Client: My target is a putative esterase from Dietzia timorensis. The site mixes exposed hydrophobic side chains with charges of both signs. How can an antibody Fv cover the greasy parts without burying a charge unpaired?

Target sequence: MDDRVRQEFLEMTKNTENLGSTLGFEYVEAGPDSVVIDVPVTAKLHQPVGIVHGGVYAAIAEEVASVAGQTWLGDRGNVVGVNNNTDFLRSVSEGTLRAVGTPIHRGRSQQLWRVEISDASGRVLATSQVRLANLTPKA

Starting Fv: VH: QVQLVQSGAEVKKPGASVKVSCKASGYTFMFRYIHWVRQAPGQGLEWMGWINGGFFFANFAQIFQGRVTLTRDTSISTAYMDLNRLKSDDTAVYYCARRPGLLDLGEEDGDTVWGAGTTVTVSS VL: DIQMTQSPSSLSASVGDRVTITCQASQDIDDWVNWYQQQPGKAPKLLIYDRTKLQTGVPSRFSGSGSGTDFTFTISSLQPEDIGTYYCQQLYPRDTFGGGTKLEIK

Here is the predicted structure of the unmutated complex.
């Protein structure tokens, strides 16, 4: 990815109020075959006892899969989320989360994406499968 | 009503870069894709890539990976194509195009719209 | 990237003739094929999208068919205004065009 394009994306997401900007998603790679984001852990991501809220991992996975699937589908249609299954494996309270989305299946009507979320040392914190439906133009 | 207006012709030397602009009007730029297609003199159409008007996500033909950069400025509804390390066989007319898409579930919003093209000439 | 082999590269036909152009994809492209017409000195025009669907305003004499790797574009009764070069395009990631078919009217 061109660094200029990455910087323009980061500037736009800072100035646009949405869930990703609210939770601090930072795109590292965004393409049809892979999406990678970093999420710096701040207090606003914590659940009351001080570890990252489980829902944050599900939101990250949904974002990563939706962006990857839409990028792959392009203007052939629009993706919508159908199912998000996220398993929480290890807790953290600080650092930076890295999410990597890769395809399991991409077809005419549906897509399935794997999202793995790790800490800086490479330990897997959560793993997800996200299913998307492809809404395509009717005749 | 939908229009794609491209920047003017360019003459470049080998090794240089070129940036072609494509200003869109008459539709919501943010939710649609701009494609870049080129055509060398007497040759067929060659797809270069696309970029989404709302997000920076782009897809490129493999032969252009590392040489082409697609960007956009949503505030002025304009897409850009940068091609670097130009060679003489990059001489072509460069088109931008917007293909049909969904406005709402199940509804399409019309035709593919092409810009008039931008001639880029690379000569030593 | 997926290659689209289009044939013939040129053809000449009379008004009223049935014209057939074919494209073969290097792999199954799940019916994601568009067909375009380009007249000399002009930008291309979409005629058929999603293998068989007519773009708005395109006459019904134009049609698309085929499946898997083999796709066909047909003009049922050639008209004088149909002169130009025709291209297929696959849309199964990293789009590619066929080589084109130049259609001349006798």
């Amino acid at each position: 990815m061109d660094d200029r394009v990455r910087q323009e994306f980061l500037e736009m997401t800072k100035n646009t109020e949405n869930l990703g900007s609210t939770l601090g998603f930072e795109y590292v790679e965004a393409g049809p075959d892979s999406v990678v984001i970093d999420v710096p852990v701040t207090a606003k991501l914590h659940q009351p006892v001080g570890i990252v809220h489980g829902g944050v991992y599900a939101a990250i996975a949904e974002e990563v899969a939706s962006v990857a699937g839409q990028t792959w589908l392009g203007d052939r249609g629009n993706v919508v989320g159908v199912n998000n299954n996220t398993d929480f494996l290890r807790s953290v309270s600080e650092g930076t989360l890295r999410a990597v989305g890769t395809p399991i299946h991409r077809g005419r009507s549906q897509q399935l994406w794997r999202v793995e979320i790790s800490d800086a040392s490479g330990r897997v914190l959560a793993t997800s499968q996200v299913r998307l439906a492809n809404l395509t133009p009717k005749a | 009503q939908v229009q794609l207006v491209q920047s003017g012709a360019e003459v470049k030397k080998p090794g240089a870069s070129v940036k072609v602009s494509c200003k869109a009007s008459g539709y919501t730029f943010m939710f649609r894709y701009i494609h870049w297609v080129r055509q060398a003199p007497g040759q067929g159409l060659e797809w270069m890539g696309w970029i989404n008007g709302g997000f920076f996500f782009a897809n490129f033909a493999q032969i252009f990976q590392g040489r082409v950069t697609l960007t956009r400025d949503t505030s002025i509804s304009t897409a850009y194509m940068d091609l670097n390390r130009l060679k003489s066989d990059d001489t072509a007319v460069y088109y931008c195009a917007r293909r049909p898409g969904l406005l709402d579930l199940g509804e399409e919003d019309g035709d593919t719209v092409w810009g008039a093209g931008t001639t880029v000439t690379v000569s030593s | 990237d997926i290659q689209m082999t289009q044939s013939p590269s040129s053809l000449s036909a009379s008004v009223g003739d049935r014209v057939t152009i074919t494209c073969q994809a290097s792999q199954d492209i799940d019916d994601w094929v568009n067909w375009y017409q380009q007249q000399p000195g002009k930008a291309p025009k979409l005629l058929i999208y999603d293998r068989t669907k007519l773009q708005t305003g395109v006459p019904s004499r134009f049609s698309g068919s085929g499946s898997g790797t083999d796709f066909t574009f047909t003009i049922s009764s050639l008209q004088p205004e149909d002169i130009g070069t025709y291209y297929c395009q696959q849309l199964y990631p990293r789009d590619t065009f066929g080589g084109g078919t130049k259609l001349e009217i006798k």

Consultant: We can judge that candidate by candidate. All structures and binding outcomes here are computational predictions, with nothing measured. Numbering is sequential along each chain; HC and LC mark the antibody's heavy and light chains, and unmarked residues are the target's.

Client: What about LC L91→Y/R94→N? In CDR-L3, LC L91 rests on R76 and makes a backbone hydrogen bond to it, while LC R94 forms a salt bridge with D33.

Consultant: The modelled interface deteriorates, and no reliable pose emerges. Lost charge pairing or crowding by tyrosine could be responsible. We keep the starting design as the parent sequence.

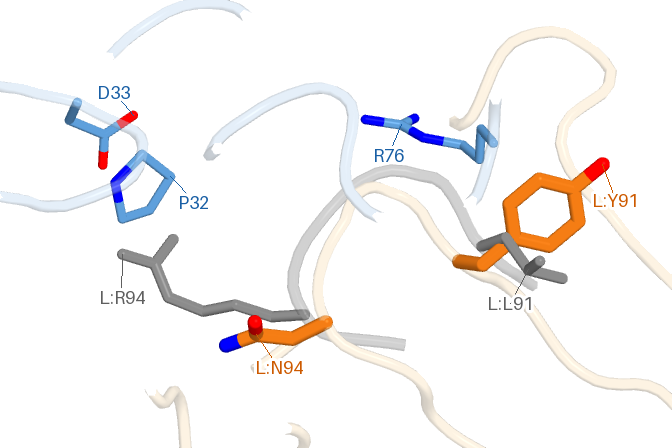
LC L91→Y/R94→N near target P32, D33 and R76, with old side chains gray, new ones orange and target residues blue. Here and below, any dashes link polar atoms that lie close in one sampled model; the text follows the consensus of the predictions, so the two can differ.

Client: And HC L105→S/LC P93→N? HC L105 in CDR-H3 has no stable contact; LC P93 lies against W72.

Consultant: The modelled interface improves, so this becomes the parent sequence. LC N93 still touches W72 and adds a hydrogen bond to D33, while LC Y92 gains backbone bonds to W72 and R76. Replacing proline may let the loop settle better, although HC S105, still out of contact, could contribute indirectly.

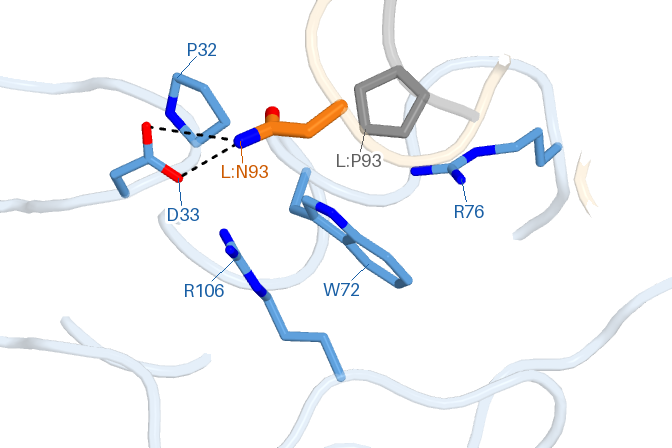
LC P93→N with target P32, D33, W72, R76 and R106.

Client: How does HC R99→S/LC Y92→I fare? HC R99 in CDR-H3 salt-bridges D75. LC Y92 packs against W72 and hydrogen-bonds to W72, R76 and the R106 backbone.

Consultant: Here the modelled interface deteriorates sharply, leaving no trustworthy pose. Removing a countercharge and an aromatic ring together may be too much. Neither substitution is kept.

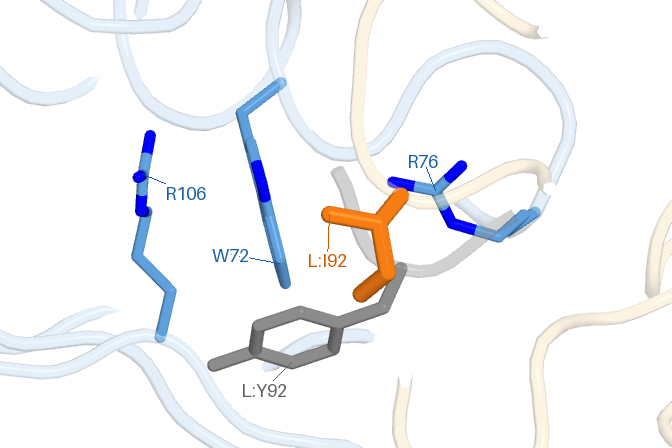
LC Y92→I with target W72, R76 and R106.

Client: Consider HC F56→L/F57→L in CDR-H2. HC F56 now has no steady partner, while HC F57 touches Y27, A30 and V67.

Consultant: With these the modelled interface improves, and both join the parent sequence. HC L56 lies against E8 and F9, HC L57 meets F9, and framework HC T69 now packs against D2 and R4. Smaller, flexible hydrophobes probably fit this helix face better than the rings do.

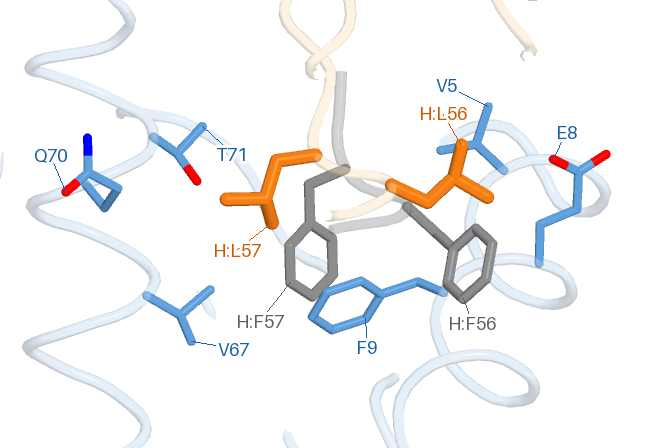
HC F56→L/F57→L, the old binder overlaid on the new pose, with target V5, E8, F9, V67, Q70 and T71.

Client: What of HC N59→S/LC Y92→M? HC N59 in CDR-H2 touches P32; LC Y92 sits against W72, with backbone bonds to it and R76.

Consultant: The modelled interface deteriorates greatly, and the candidate is dropped. Without a dependable pose I can only suspect that methionine replaces the ring poorly, or that serine falls short of P32.

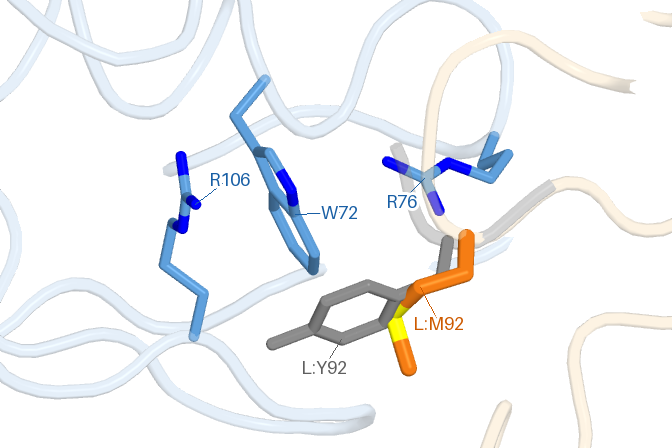
LC Y92→M beside target W72, R76 and R106.

Client: Suppose we take HC R99→K/LC Y92→N, again changing the residues that meet D75 and W72.

Consultant: The modelled interface deteriorates by a wide margin, so the parent sequence stays. HC K99 touches D75 without a salt bridge, and LC N92 keeps the backbone bonds but loses the packing on W72. Positive charge and backbone bonding alone seem insufficient.

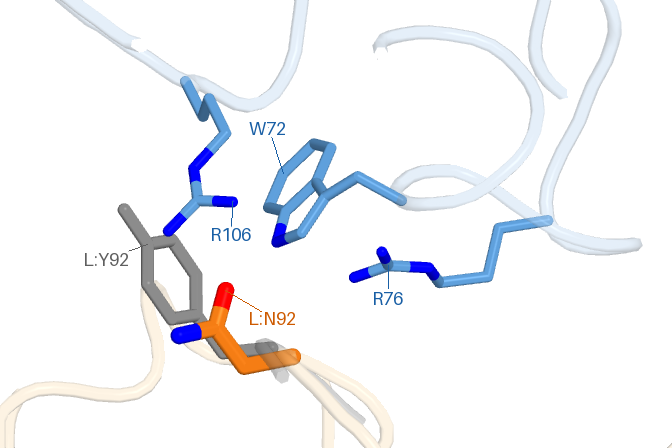
LC Y92→N facing target W72, R76 and R106.

Client: And HC A58→L/LC D30→E? HC A58 in CDR-H2 only grazes V5, A30 and T71; LC D30 in CDR-L1 hardly reaches R108.

Consultant: The modelled interface improves, giving a new parent sequence. HC L58 packs against V5, LC E30 makes a backbone hydrogen bond to R108, and HC L57 meets Q70, though HC T69 lets go of D2. Leucine plausibly fills space that alanine leaves empty, but either substitution could account for the gain.

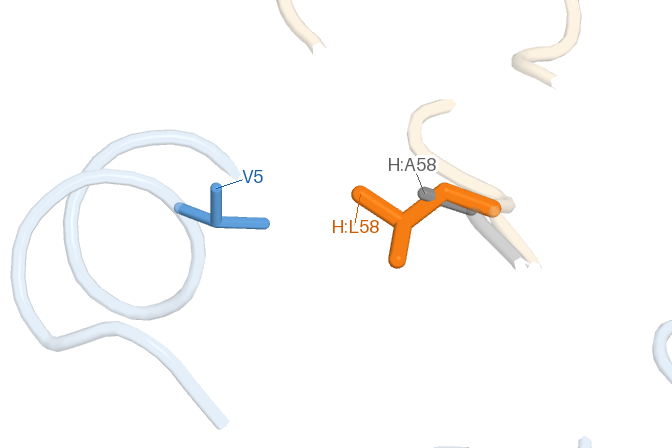
HC A58→L next to target V5.

Client: What happens with HC G54→D/LC R94→F? HC G54 in CDR-H2 brushes M12; LC R94 lies on P32 and pairs with D33.

Consultant: For this pair the modelled interface deteriorates, and we pass it over. HC D54 finds no steady partner. LC F94 still covers P32 but cannot offset the charge of D33, a likely cost.

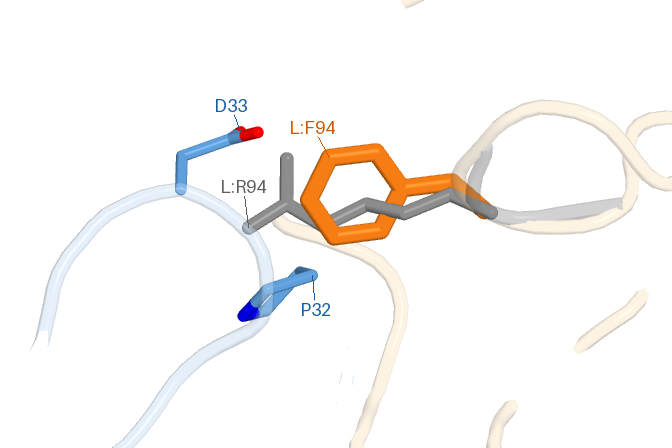
LC R94→F with target P32 and D33.

Client: How about HC G53→I/LC K53→N? The CDR-H2 glycine has no lasting contact, and the CDR-L2 lysine skims A139.

Consultant: The modelled interface is essentially unchanged, and so the parent sequence stands. Neither new residue engages the target. R108 gains a salt bridge with LC D31 and loses its bond to LC E30, perhaps an even trade.

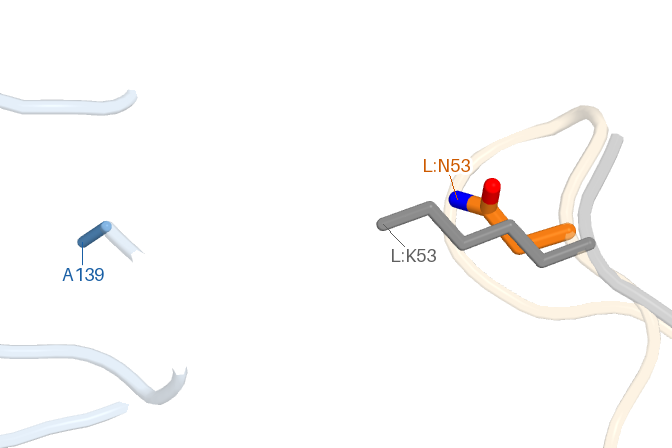
LC K53→N near target A139.

Client: Take LC Y92→W/N93→Y. Both old residues lie against W72; LC Y92 also bonds to W72, R76 and R106, and LC N93 to D33.

Consultant: The modelled interface deteriorates, so neither is adopted. LC W92 spreads over W72, R106 and G107, and LC Y93 over P32, D33 and W72. However, the backbone bond to W72 and the LC R94 salt bridge disappear, and LC D95 comes near the like-charged D75. The added bulk seems to disturb the loop's polar contacts.

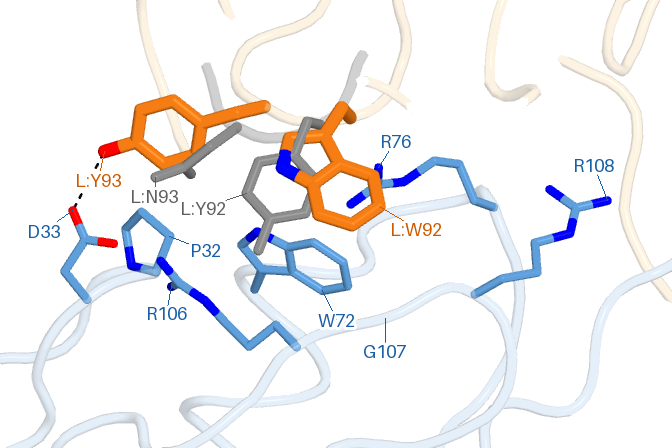
LC Y92→W/N93→Y among target P32, D33, W72, R76, R106, G107 and R108.

Client: What about HC T112→S/LC Y92→H? HC T112 in CDR-H3 has no regular contact, and LC Y92 has those same partners.

Consultant: The modelled interface holds about level; we retain the parent sequence. HC S112 stays out of contact. LC H92 preserves the W72 packing and the backbone bonds to W72 and R76, but not the bond to R106. That suggests a modest flat ring suffices and the hydroxyl is dispensable.

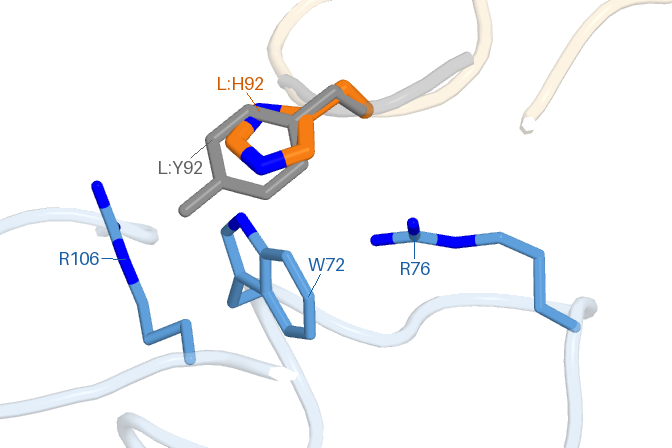
LC Y92→H with target W72, R76 and R106.

Client: And HC H35→Y/W50→Y? HC H35 in CDR-H1 hydrogen-bonds to D75; HC W50 in CDR-H2 covers T71 and G74.

Consultant: In this candidate the modelled interface deteriorates, so it is set aside. HC Y35 still bonds to D75, and HC Y50 touches G74 and bonds to the T71 backbone. The contacts offer no clear explanation, though tryptophan's packing on T71 is gone.

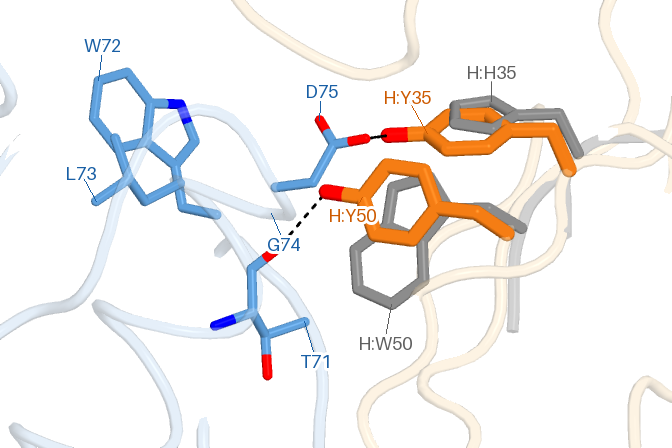
HC H35→Y/W50→Y along target T71, W72, L73, G74 and D75.

Client: Where does HC Y33→D/LC D50→Y lead? HC Y33 in CDR-H1 lies over G74 and D75, bonding to Q70 and the G74 backbone. LC D50 in CDR-L2 salt-bridges R108.

Consultant: The modelled interface deteriorates severely and the pose shifts, so we discard it. HC D33 sits close to the target's D75, acid against acid, while LC Y50 scarcely reaches R76 or R108. HC R32 picks up D75, but that apparently cannot repay the repulsion and lost contacts.

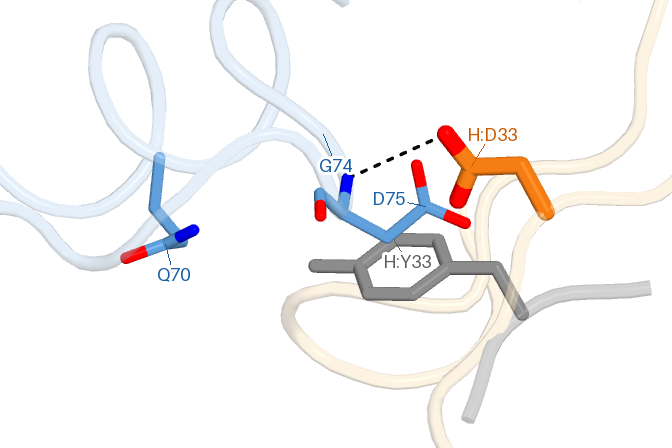
HC Y33→D by target Q70, G74 and D75.

Client: What of HC G54→L/R99→S? The glycine just brushes M12, and the arginine pairs with D75.

Consultant: The modelled interface deteriorates, leaving the parent sequence in place. HC L54 gets no better hold on M12. HC S99 hydrogen-bonds to D75, but a neutral hydroxyl is probably a poor replacement for a salt bridge.

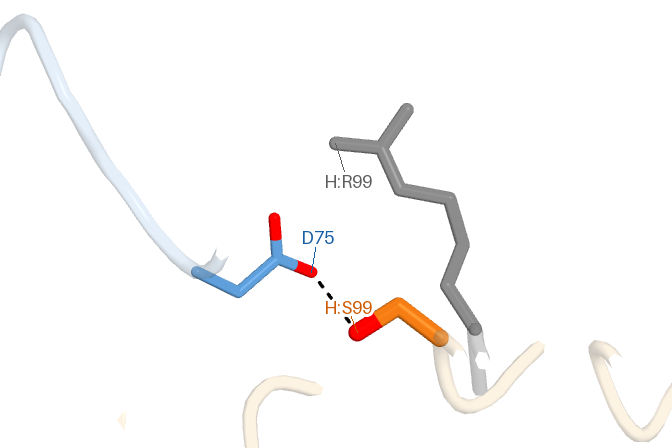
HC R99→S opposite target D75.

Client: And HC R99→K/LC D50→W, whose old residues pair with D75 and R108 respectively?

Consultant: The modelled interface deteriorates, and they are not carried forward. HC K99 touches D75 and LC W50 lies on R108, but both salt bridges are lost, as is the packing of LC W32 on R108. A new bridge from LC D31 to R108 seems not to compensate.

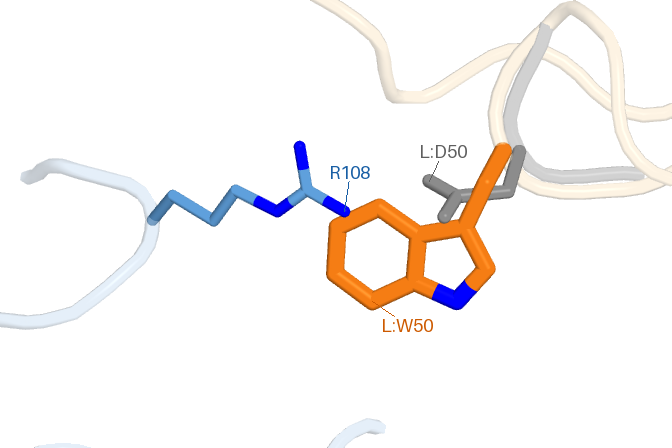
LC D50→W against target R108.

Client: Which design comes out best overall?

Consultant: The one with HC F56→L/F57→L/A58→L/L105→S and LC D30→E/P93→N. Its modelled interface is far better than the starting one, though predicted with only moderate confidence.

Final Fv: VH: QVQLVQSGAEVKKPGASVKVSCKASGYTFMFRYIHWVRQAPGQGLEWMGWINGGFLLLNFAQIFQGRVTLTRDTSISTAYMDLNRLKSDDTAVYYCARRPGLLDSGEEDGDTVWGAGTTVTVSS VL: DIQMTQSPSSLSASVGDRVTITCQASQDIEDWVNWYQQQPGKAPKLLIYDRTKLQTGVPSRFSGSGSGTDFTFTISSLQPEDIGTYYCQQLYNRDTFGGGTKLEIK

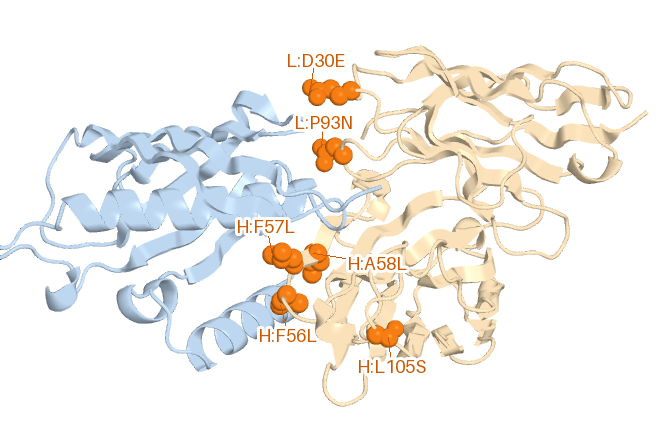
The whole final complex, with the target pale blue, the binder pale orange and side chains that differ from the start as orange spheres.

Client: So what does this target want from a binder?

Consultant: Substitutions come in pairs here, so single positions remain inferences. The predictions favor arginine at HC 99 for D75, supported by HC H35, with HC Y33 and HC W50 covering Q70, T71 and G74. They favor leucines at HC 56 to 58 against V5, E8, F9 and Q70. On the light chain, they favor tyrosine or histidine at LC 92 against W72, asparagine at LC 93 and arginine at LC 94 for D33, and LC D50 with LC W32 at R108.

They disfavor an acid next to D75, a non-aromatic residue at LC 92, bulkier rings at LC 92 and 93 together, and trading those salt bridges for packing alone.